User: How does a small protein grip a surface where greasy side chains lie among histidines and charges of both signs? That is the problem at this site on a putative Fis-like DNA-binding protein from Pseudomonadota.

The target: MAPHAQHNAHHFATSSEHPADYSKPHTDTAHEPLRVHVERVVRQYFALLGDEVPTDLYELILRQVEEPLLSVVLEQTRGNQTRCAQILGLNRGTLRKKLKTYDLM

The starting minibinder, 92 residues long: SEAEERALASFRRELREVGAKYKPILERSGDEELLELNRRAVTNLDVSSEEVERLLRGVRRQAKKEDLRIPAEFRITYLFAGSIADFIRRSQ

This is the structural model for those sequences.
């Protein structure tokens, strides 16, 4: 009663470089790897908990994205927090709190 | 850019710090395979998500024997390392 997973397909790593193909050779390989990483990490985190109750998971995960995001945008605006907040869609008070949290101010 | 270098350095520093916390726990467990996985993860991201999961289960098992609590952020750091390493291998 053991099903067999039979995959006979072979992939060449060079297939995505066709010059005139506007369809989608590159988009399939780059499809949202961040979203996939986050989902996998969170699922594995819960699988490893057993009966522990997680705390602060929202902040633990969000920090992995927020810190580099804030850092790059702050650099692009040359430290202009008003422009940084506008680009990020945050009010300035919220931005300043996050910058302080990550020691970026 | 400076921001990219800072983010990479920060992630690598966290990974080394967590690995240093795991090392003595794994040494006490006597599981030489997991200890080697821990070294590979810290040095080169030379692990898979499946290997990271095995490593973390071993750390948890030994920590439970010793009544040690392991900060949740340590697990998150390692889980991202495994997922990123898997992605890098698939993209080659």
């Amino acid at each position: 009663m053991a099903p067999h997973a039979q995959h006979n397909a072979h992939h060449f790593a060079t297939s995505s470089e066709h010059p005139a193909d506007y369809s989608k050779p590159h988009t399939d390989t780059a499809h949202e790897p961040l979203r996939v990483h986050v989902e996998r990490v969170v699922r594995q985190y819960f699988a490893l908990l057993g009966d522990e109750v997680p705390t602060d998971l929202y902040e633990l995960i969000l920090r992995q994205v927020e810190e580099p995001l804030l850092s790059v945008v702050l650099e692009q605006t040359r430290g202009n927090q008003t422009r940084c907040a506008q680009i990020l869609g945050l009010n300035r008070g919220t931005l300043r709190k996050k910058l302080k949290t990550y020691d970026l101010m | 850019s400076e921001a990219e270098e800072r983010a990479l350095a920060s992630f690598r520093r966290e990974l080394r710090e967590v690995g240093a916390k795991y090392k003595p726990i794994l040494e006490r467990s006597g599981d030489e395979e997991l200890l080697e996985l821990n070294r590979r993860a810290v040095t080169n991201l030379d692990v898979s998500s499946e290997e990271v999961e095995r490593l973390l289960r071993g750390v948890r098992r030994q920590a439970k024997k010793e009544d040690l609590r392991i900060p949740a952020e340590f697990r998150i750091t390692y889980l991202f390392a495994g997922s990123i390493a898997d992605f890098i291998r698939r993209s080659q």

Reply: It has to cover the nonpolar surface while leaving polar groups either a partner or access to water. Every structure here is computed, as is every verdict on whether a swap helps, harms or maintains binding; nothing is measured. Each swap goes into the working design, meaning the best so far.

User: What does A72Y do, in the binder's fourth helix?

Reply: The starting design has no reliable placement on the target, so A72 has no contacts to report. With tyrosine, the design ranks lower. Its placement is also uncertain, which leaves the drop unexplained, and alanine stays.

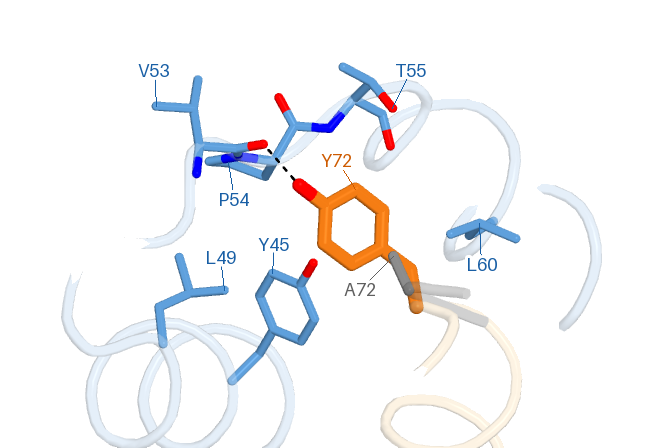
The A72Y swap near target Y45, T55 and L60, with the old side chain gray, the new one orange and target residues blue. Only one of the repeated predictions is pictured each time, with dashes for its possible hydrogen bonds; some don't hold up in repeat predictions, and the text doesn't count them.

User: And E14T, in the first helix?

Reply: The partners of E14 are likewise unknown. This design ranks about level with the start. Trading a negative charge for a small hydroxyl-bearing side chain does not settle the pose, and the swap is not kept.

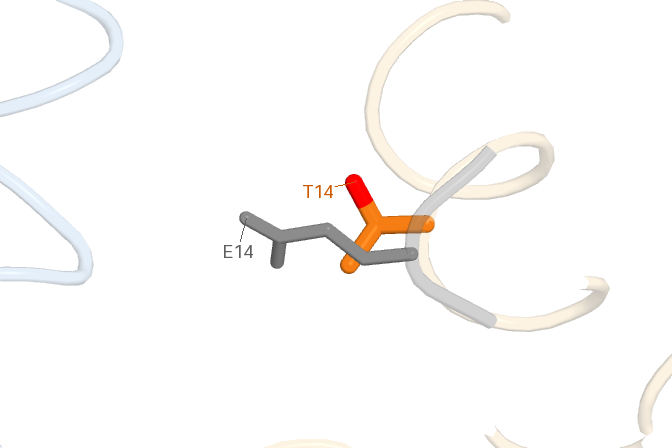
E14T, with the old binder laid onto the new pose and no target residue near enough to draw.

User: What about D86Y, in the fourth helix?

Reply: D86 cannot be placed against the target either. The tyrosine version is a poorer predicted binder. With the pose still unresolved, no contact accounts for that, and the start remains the working design.

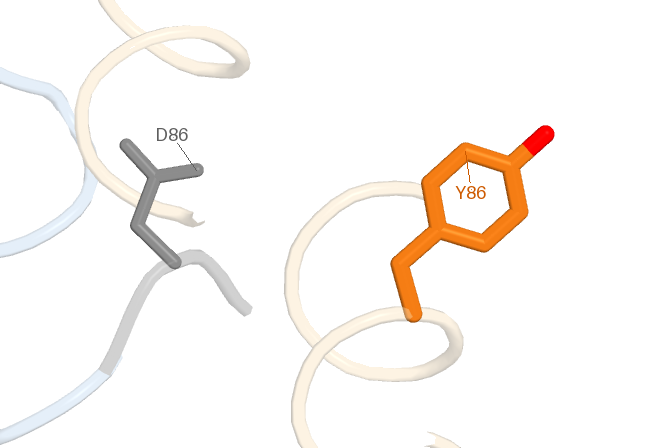
D86Y, with the old binder overlaid on the new pose and no target residue within drawing range.

User: What happens next door, with F87E?

Reply: F87 has no dependable contacts to compare against. The design scores above the start and becomes the working design. It now has a credible pose, with E87 resting against target H31 and H37, although also near the like charge of target E32. A carboxylate plausibly suits this polar, histidine-lined spot better than a greasy ring does.

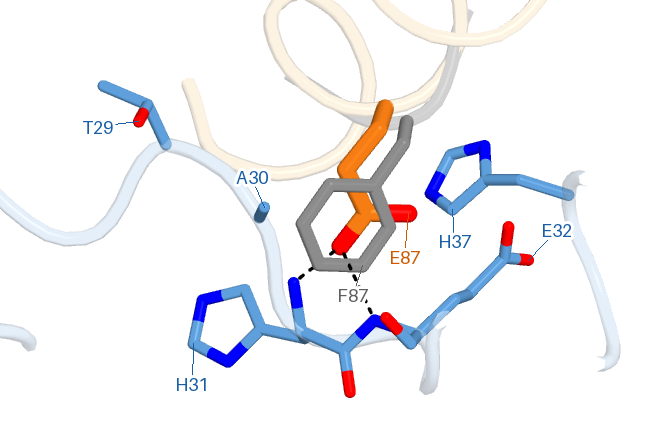
F87E beside target H31, E32 and H37, with the old binder superimposed on the new pose.

User: With E87 in place, how does T77V fare?

Reply: T77, in the fourth helix, makes no consistent contact with the target. Predicted binding is essentially unchanged, so threonine stays. Valine just grazes target Q64, the pose shifts, and binder E2 is no longer near the like charge of target E75. Position 77 seems too peripheral for a methyl in place of a hydroxyl to matter.

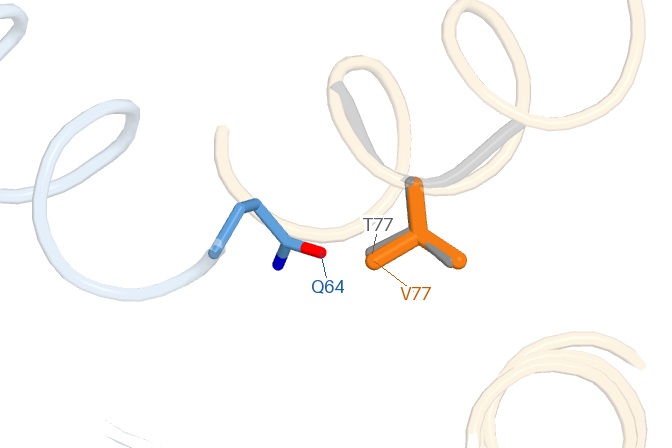
T77V and target Q64, with the old binder laid onto the new pose.

User: What does E87Y do?

Reply: E87 lies against target H31 and H37, close to E32. With tyrosine, the design is less likely to bind, by the model. The pose shifts, and the new side chain contacts all three residues and hydrogen-bonds to H31. Those contacts do not explain the loss, though a preference for a compact carboxylate over a ring would fit. E87 stays.

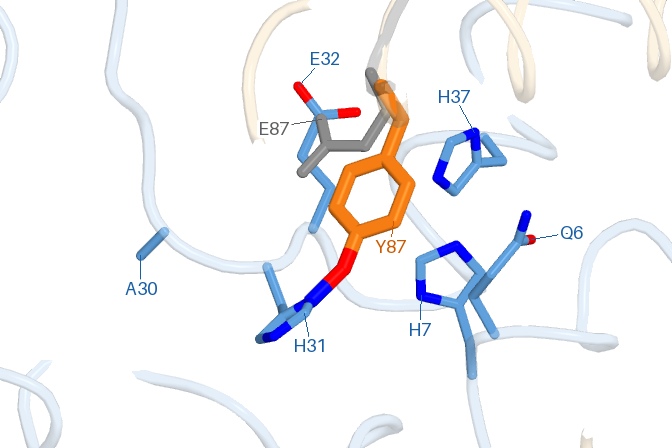
E87Y near target H31, E32 and H37, with the old binder overlaid on the new pose.

User: And S91A, at the end of the fourth helix?

Reply: S91 only brushes T29 and A30 in a target loop. The two designs rank about equally, and serine is retained. Alanine sits against T29, while binder R57 gains a hydrogen bond to the backbone of target A47. The serine hydroxyl appears dispensable.

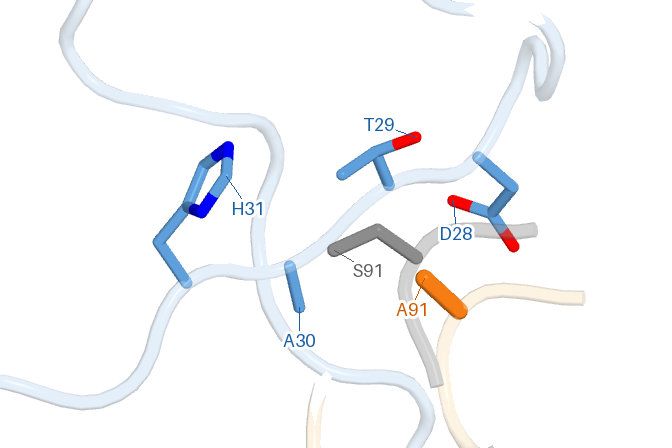
S91A beside target D28, T29, A30 and H31.

User: How about S83H, on the same helix?

Reply: S83 hydrogen-bonds to target H37 and R40. The histidine design ranks far lower and is dropped. It has no trustworthy pose, probably because a ring cannot fit where the small hydroxyl makes those bonds.

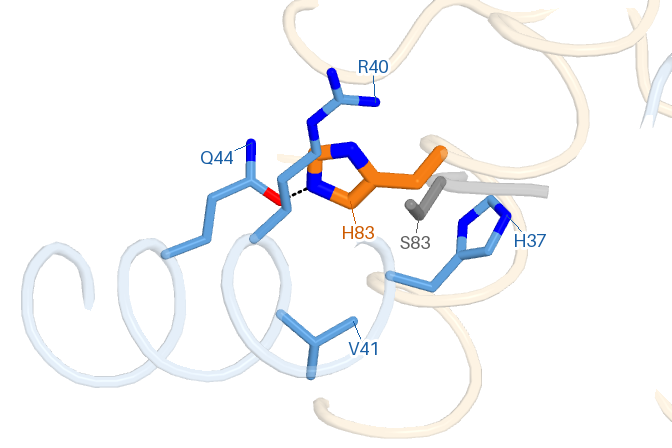
S83H with target H37, R40, V41 and Q44.

User: What comes of E87L?

Reply: This replaces the glutamate lying against target H31 and H37, near E32. The design is predicted to bind worse, and its placement becomes uncertain. Leucine removes any repulsion from E32, but cannot hydrogen-bond to histidine. Phenylalanine, tyrosine and leucine all trail glutamate, suggesting that hydrophobic bulk is a poor match here. Glutamate is kept.

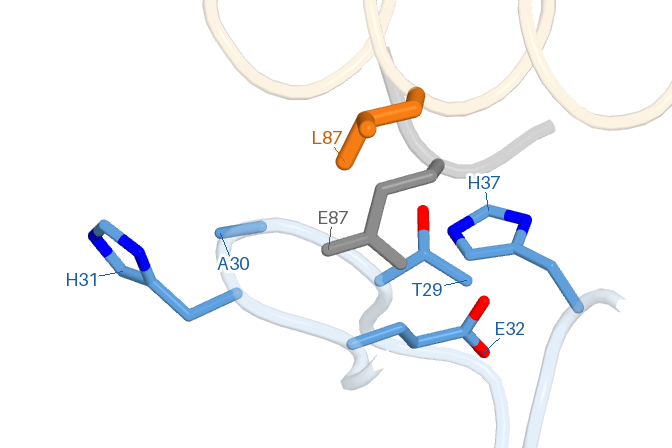
L87 from the E87L swap, near target H31, E32 and H37.

User: And S83Q?

Reply: Again the starting point is serine's hydrogen bonding to target H37 and R40. Glutamine scores far below it, with no reliable pose, so S83 stays. Both glutamine and histidine can form hydrogen bonds, which points to their size as the likely problem: the helices may approach too closely here for a longer side chain.

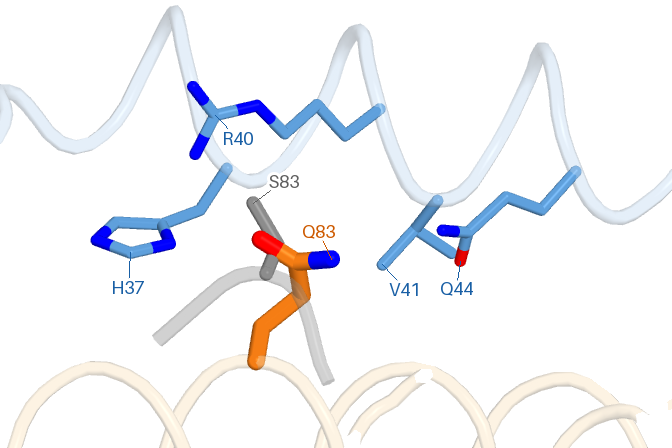
S83Q alongside target H37, R40, V41 and Q44.

User: In the third helix, what does R57Q do?

Reply: R57 leans on target L48. The ranking hardly moves, and arginine stays. Glutamine still contacts L48, though binder E53 loses its hydrogen bond to target Q44. The contact probably relies on the side chain's carbon stem more than its charge.

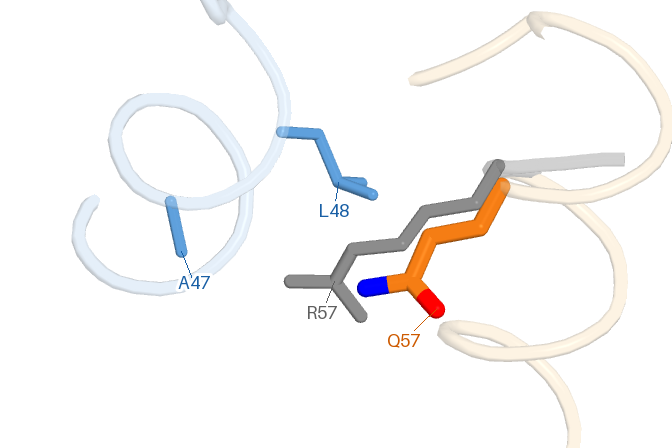
R57Q next to target A47 and L48.

User: What about R57W?

Reply: Here the arginine lying on target L48 gives way to a large aromatic. The result is a comparable predicted binder, and it is not adopted. Tryptophan also rests on L48, so its extra surface apparently adds little.

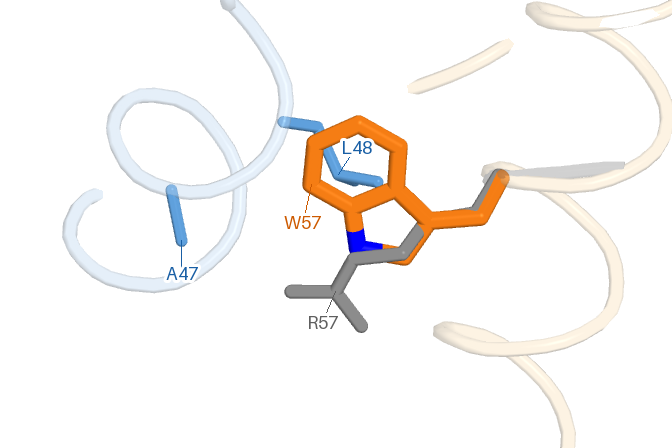
R57W by target A47 and L48, with the old binder superimposed on the new pose.

User: How does S91N compare?

Reply: Serine has only its glancing contact with target T29 and A30. The design scores roughly the same. Asparagine hydrogen-bonds to the backbone of A30, and binder R57 to that of target A47, while binder E53 loses its bond to target Q44. New hydrogen bonds may gain little when they merely replace bonds to water. S91 remains.

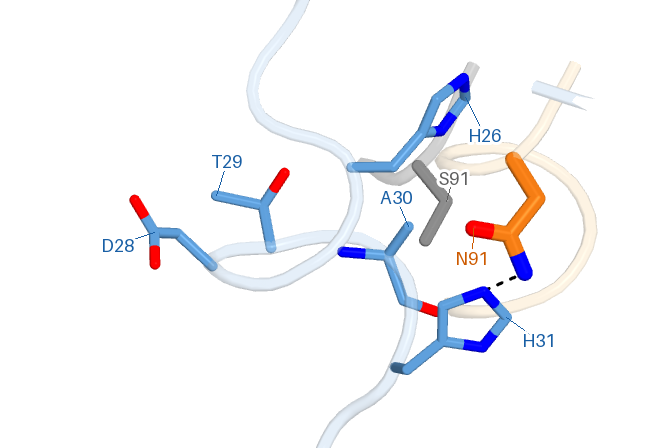
S91N near target T29, A30 and H31.

User: What does the charge reversal E73R do?

Reply: E73, in the fourth helix, forms a salt bridge with target R63. Predicted binding holds about steady. Arginine gives up the bridge and only skims target L60, which suggests that this ion pair contributes little overall. The working design keeps E73.

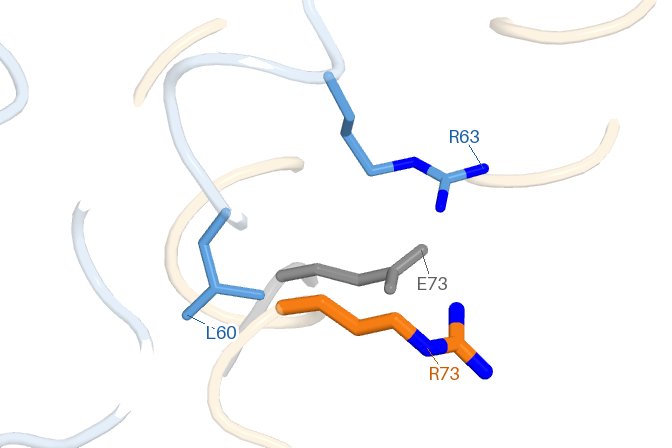
E73R with target L60 and R63.

User: And the same reversal in the first helix, E17R?

Reply: E17 has no persistent target contact. This design ranks far higher, so R17 joins E87 in the working design. Arginine has no persistent contact either. Elsewhere, binder E2 is no longer near the like charge of target E75, and binder E14 loses a salt bridge to target R63. These changes do not explain so large a gain. Altered overall charge or interactions within the binder might, but that is conjecture.

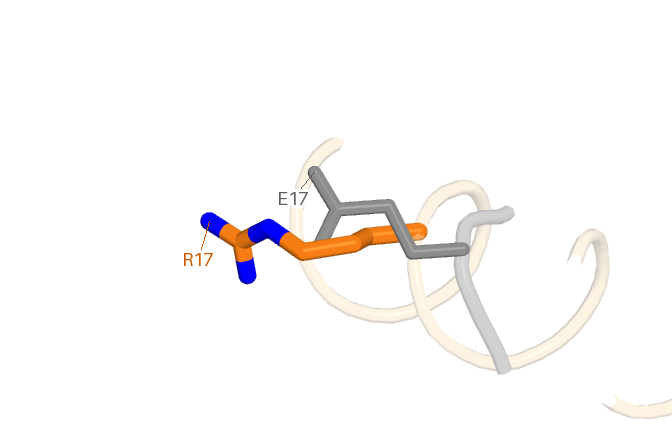
E17R, with no target residue close enough to be drawn.

User: What happens with F80M?

Reply: F80, midway along the fourth helix, nestles against target H37, V38, V41 and Q64. Methionine makes a poorer predicted binder. It keeps only the V41 contact, presumably because a slim, flexible chain cannot cover the patch that a broad ring does. F80 stays.

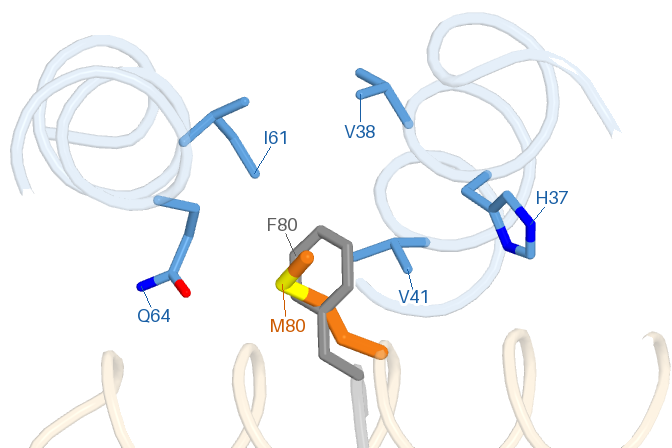
F80M among target H37, V38, V41, I61 and Q64.

User: How does R57A fare?

Reply: R57 rests on target L48. The alanine design scores below the working design and is set aside. A57 has no lasting target contact, and binder L79 loses touch with L48 too. Since glutamine and tryptophan are tolerated, albeit before E17R, the likely requirement is enough length to reach that leucine.

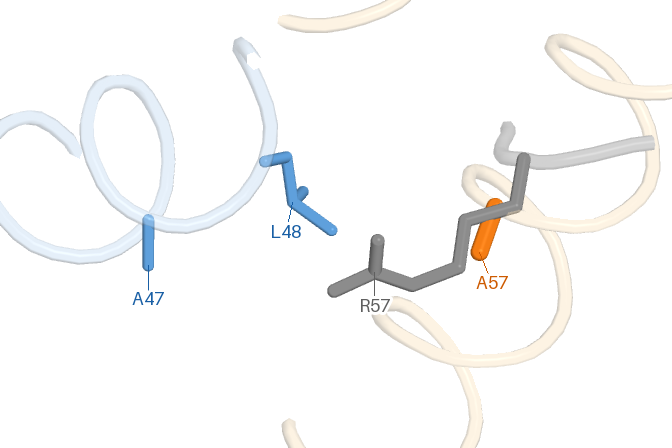
R57A beside target A47 and L48.

User: What about A72D?

Reply: In the working design, A72 makes only faint contact with target Y45 and L60. With aspartate, the design is predicted to bind better, and the swap is kept. D72 presses against Y45 and hydrogen-bonds to it, as well as to the side chain and backbone of target T55. Binder R60 gains a salt bridge to target E52, and binder E73 meets target L60. Against that, binder R17 nears the like charge of target R63, and binder I76 and E87 lose packing with target Q64 and E32, respectively.

A short hydrogen-bond acceptor seems well matched to these donors. Tyrosine may be too bulky here, although A72Y belongs to the unplaced starting design, so the comparison is loose.

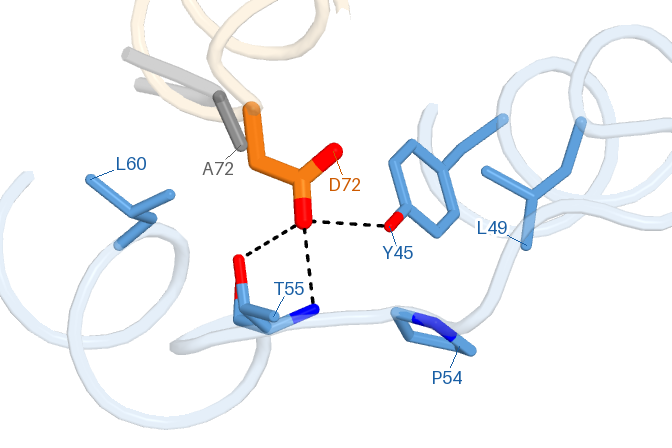
A72D near target Y45, P54, T55 and L60.

User: Which design is best overall?

Reply: The one carrying F87E, E17R and A72D. It ranks far above the start, and its interface is predicted with confidence.

Its sequence: SEAEERALASFRRELRRVGAKYKPILERSGDEELLELNRRAVTNLDVSSEEVERLLRGVRRQAKKEDLRIPDEFRITYLFAGSIADEIRRSQ

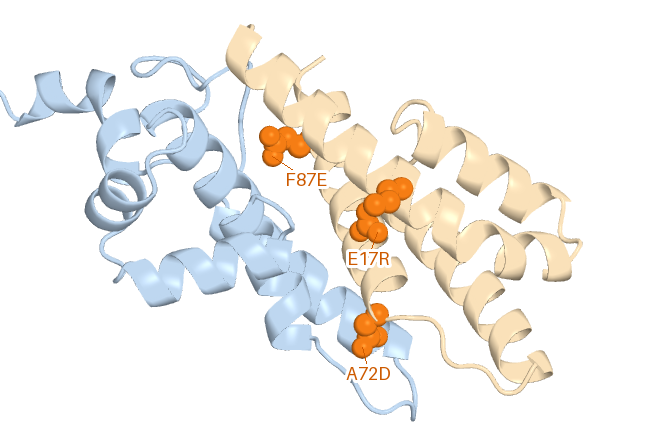
The whole final complex, with the target pale blue, the binder pale orange and the side chains changed by E17R, A72D and F87E as orange spheres.

User: So what does this target want from a binder?

Reply: The predictions favor a helix with a nonpolar middle and well-placed polar groups on either side. Binder I76, L79 and F80 cover the target patch around V38, V41, Y45, L57, L60 and I61. Of those three, only position 80 is probed by a swap, and there the ring is preferred to methionine. On one side, aspartate at binder position 72 meets target Y45 and T55. On the other, a small serine at 83 bonds to target H37 and R40, and glutamate at 87 bonds to target H31 and H37.

From the third helix, the predictions favor a side chain at 57 long enough to reach target L48. They also strongly favor arginine over glutamate at 17, for unclear reasons. Salt bridges border the final interface, including binder R60 and R75 to target E52, binder R90 to target E32, and binder E14, once again, to target R63, but their individual worth is not established.

Binder positions 73, 77 and 91 tolerate the swaps tried. What the predictions disfavor is a larger residue at 83, a greasy or aromatic one at 87, a slimmer one at 80, and cutting 57 back to alanine.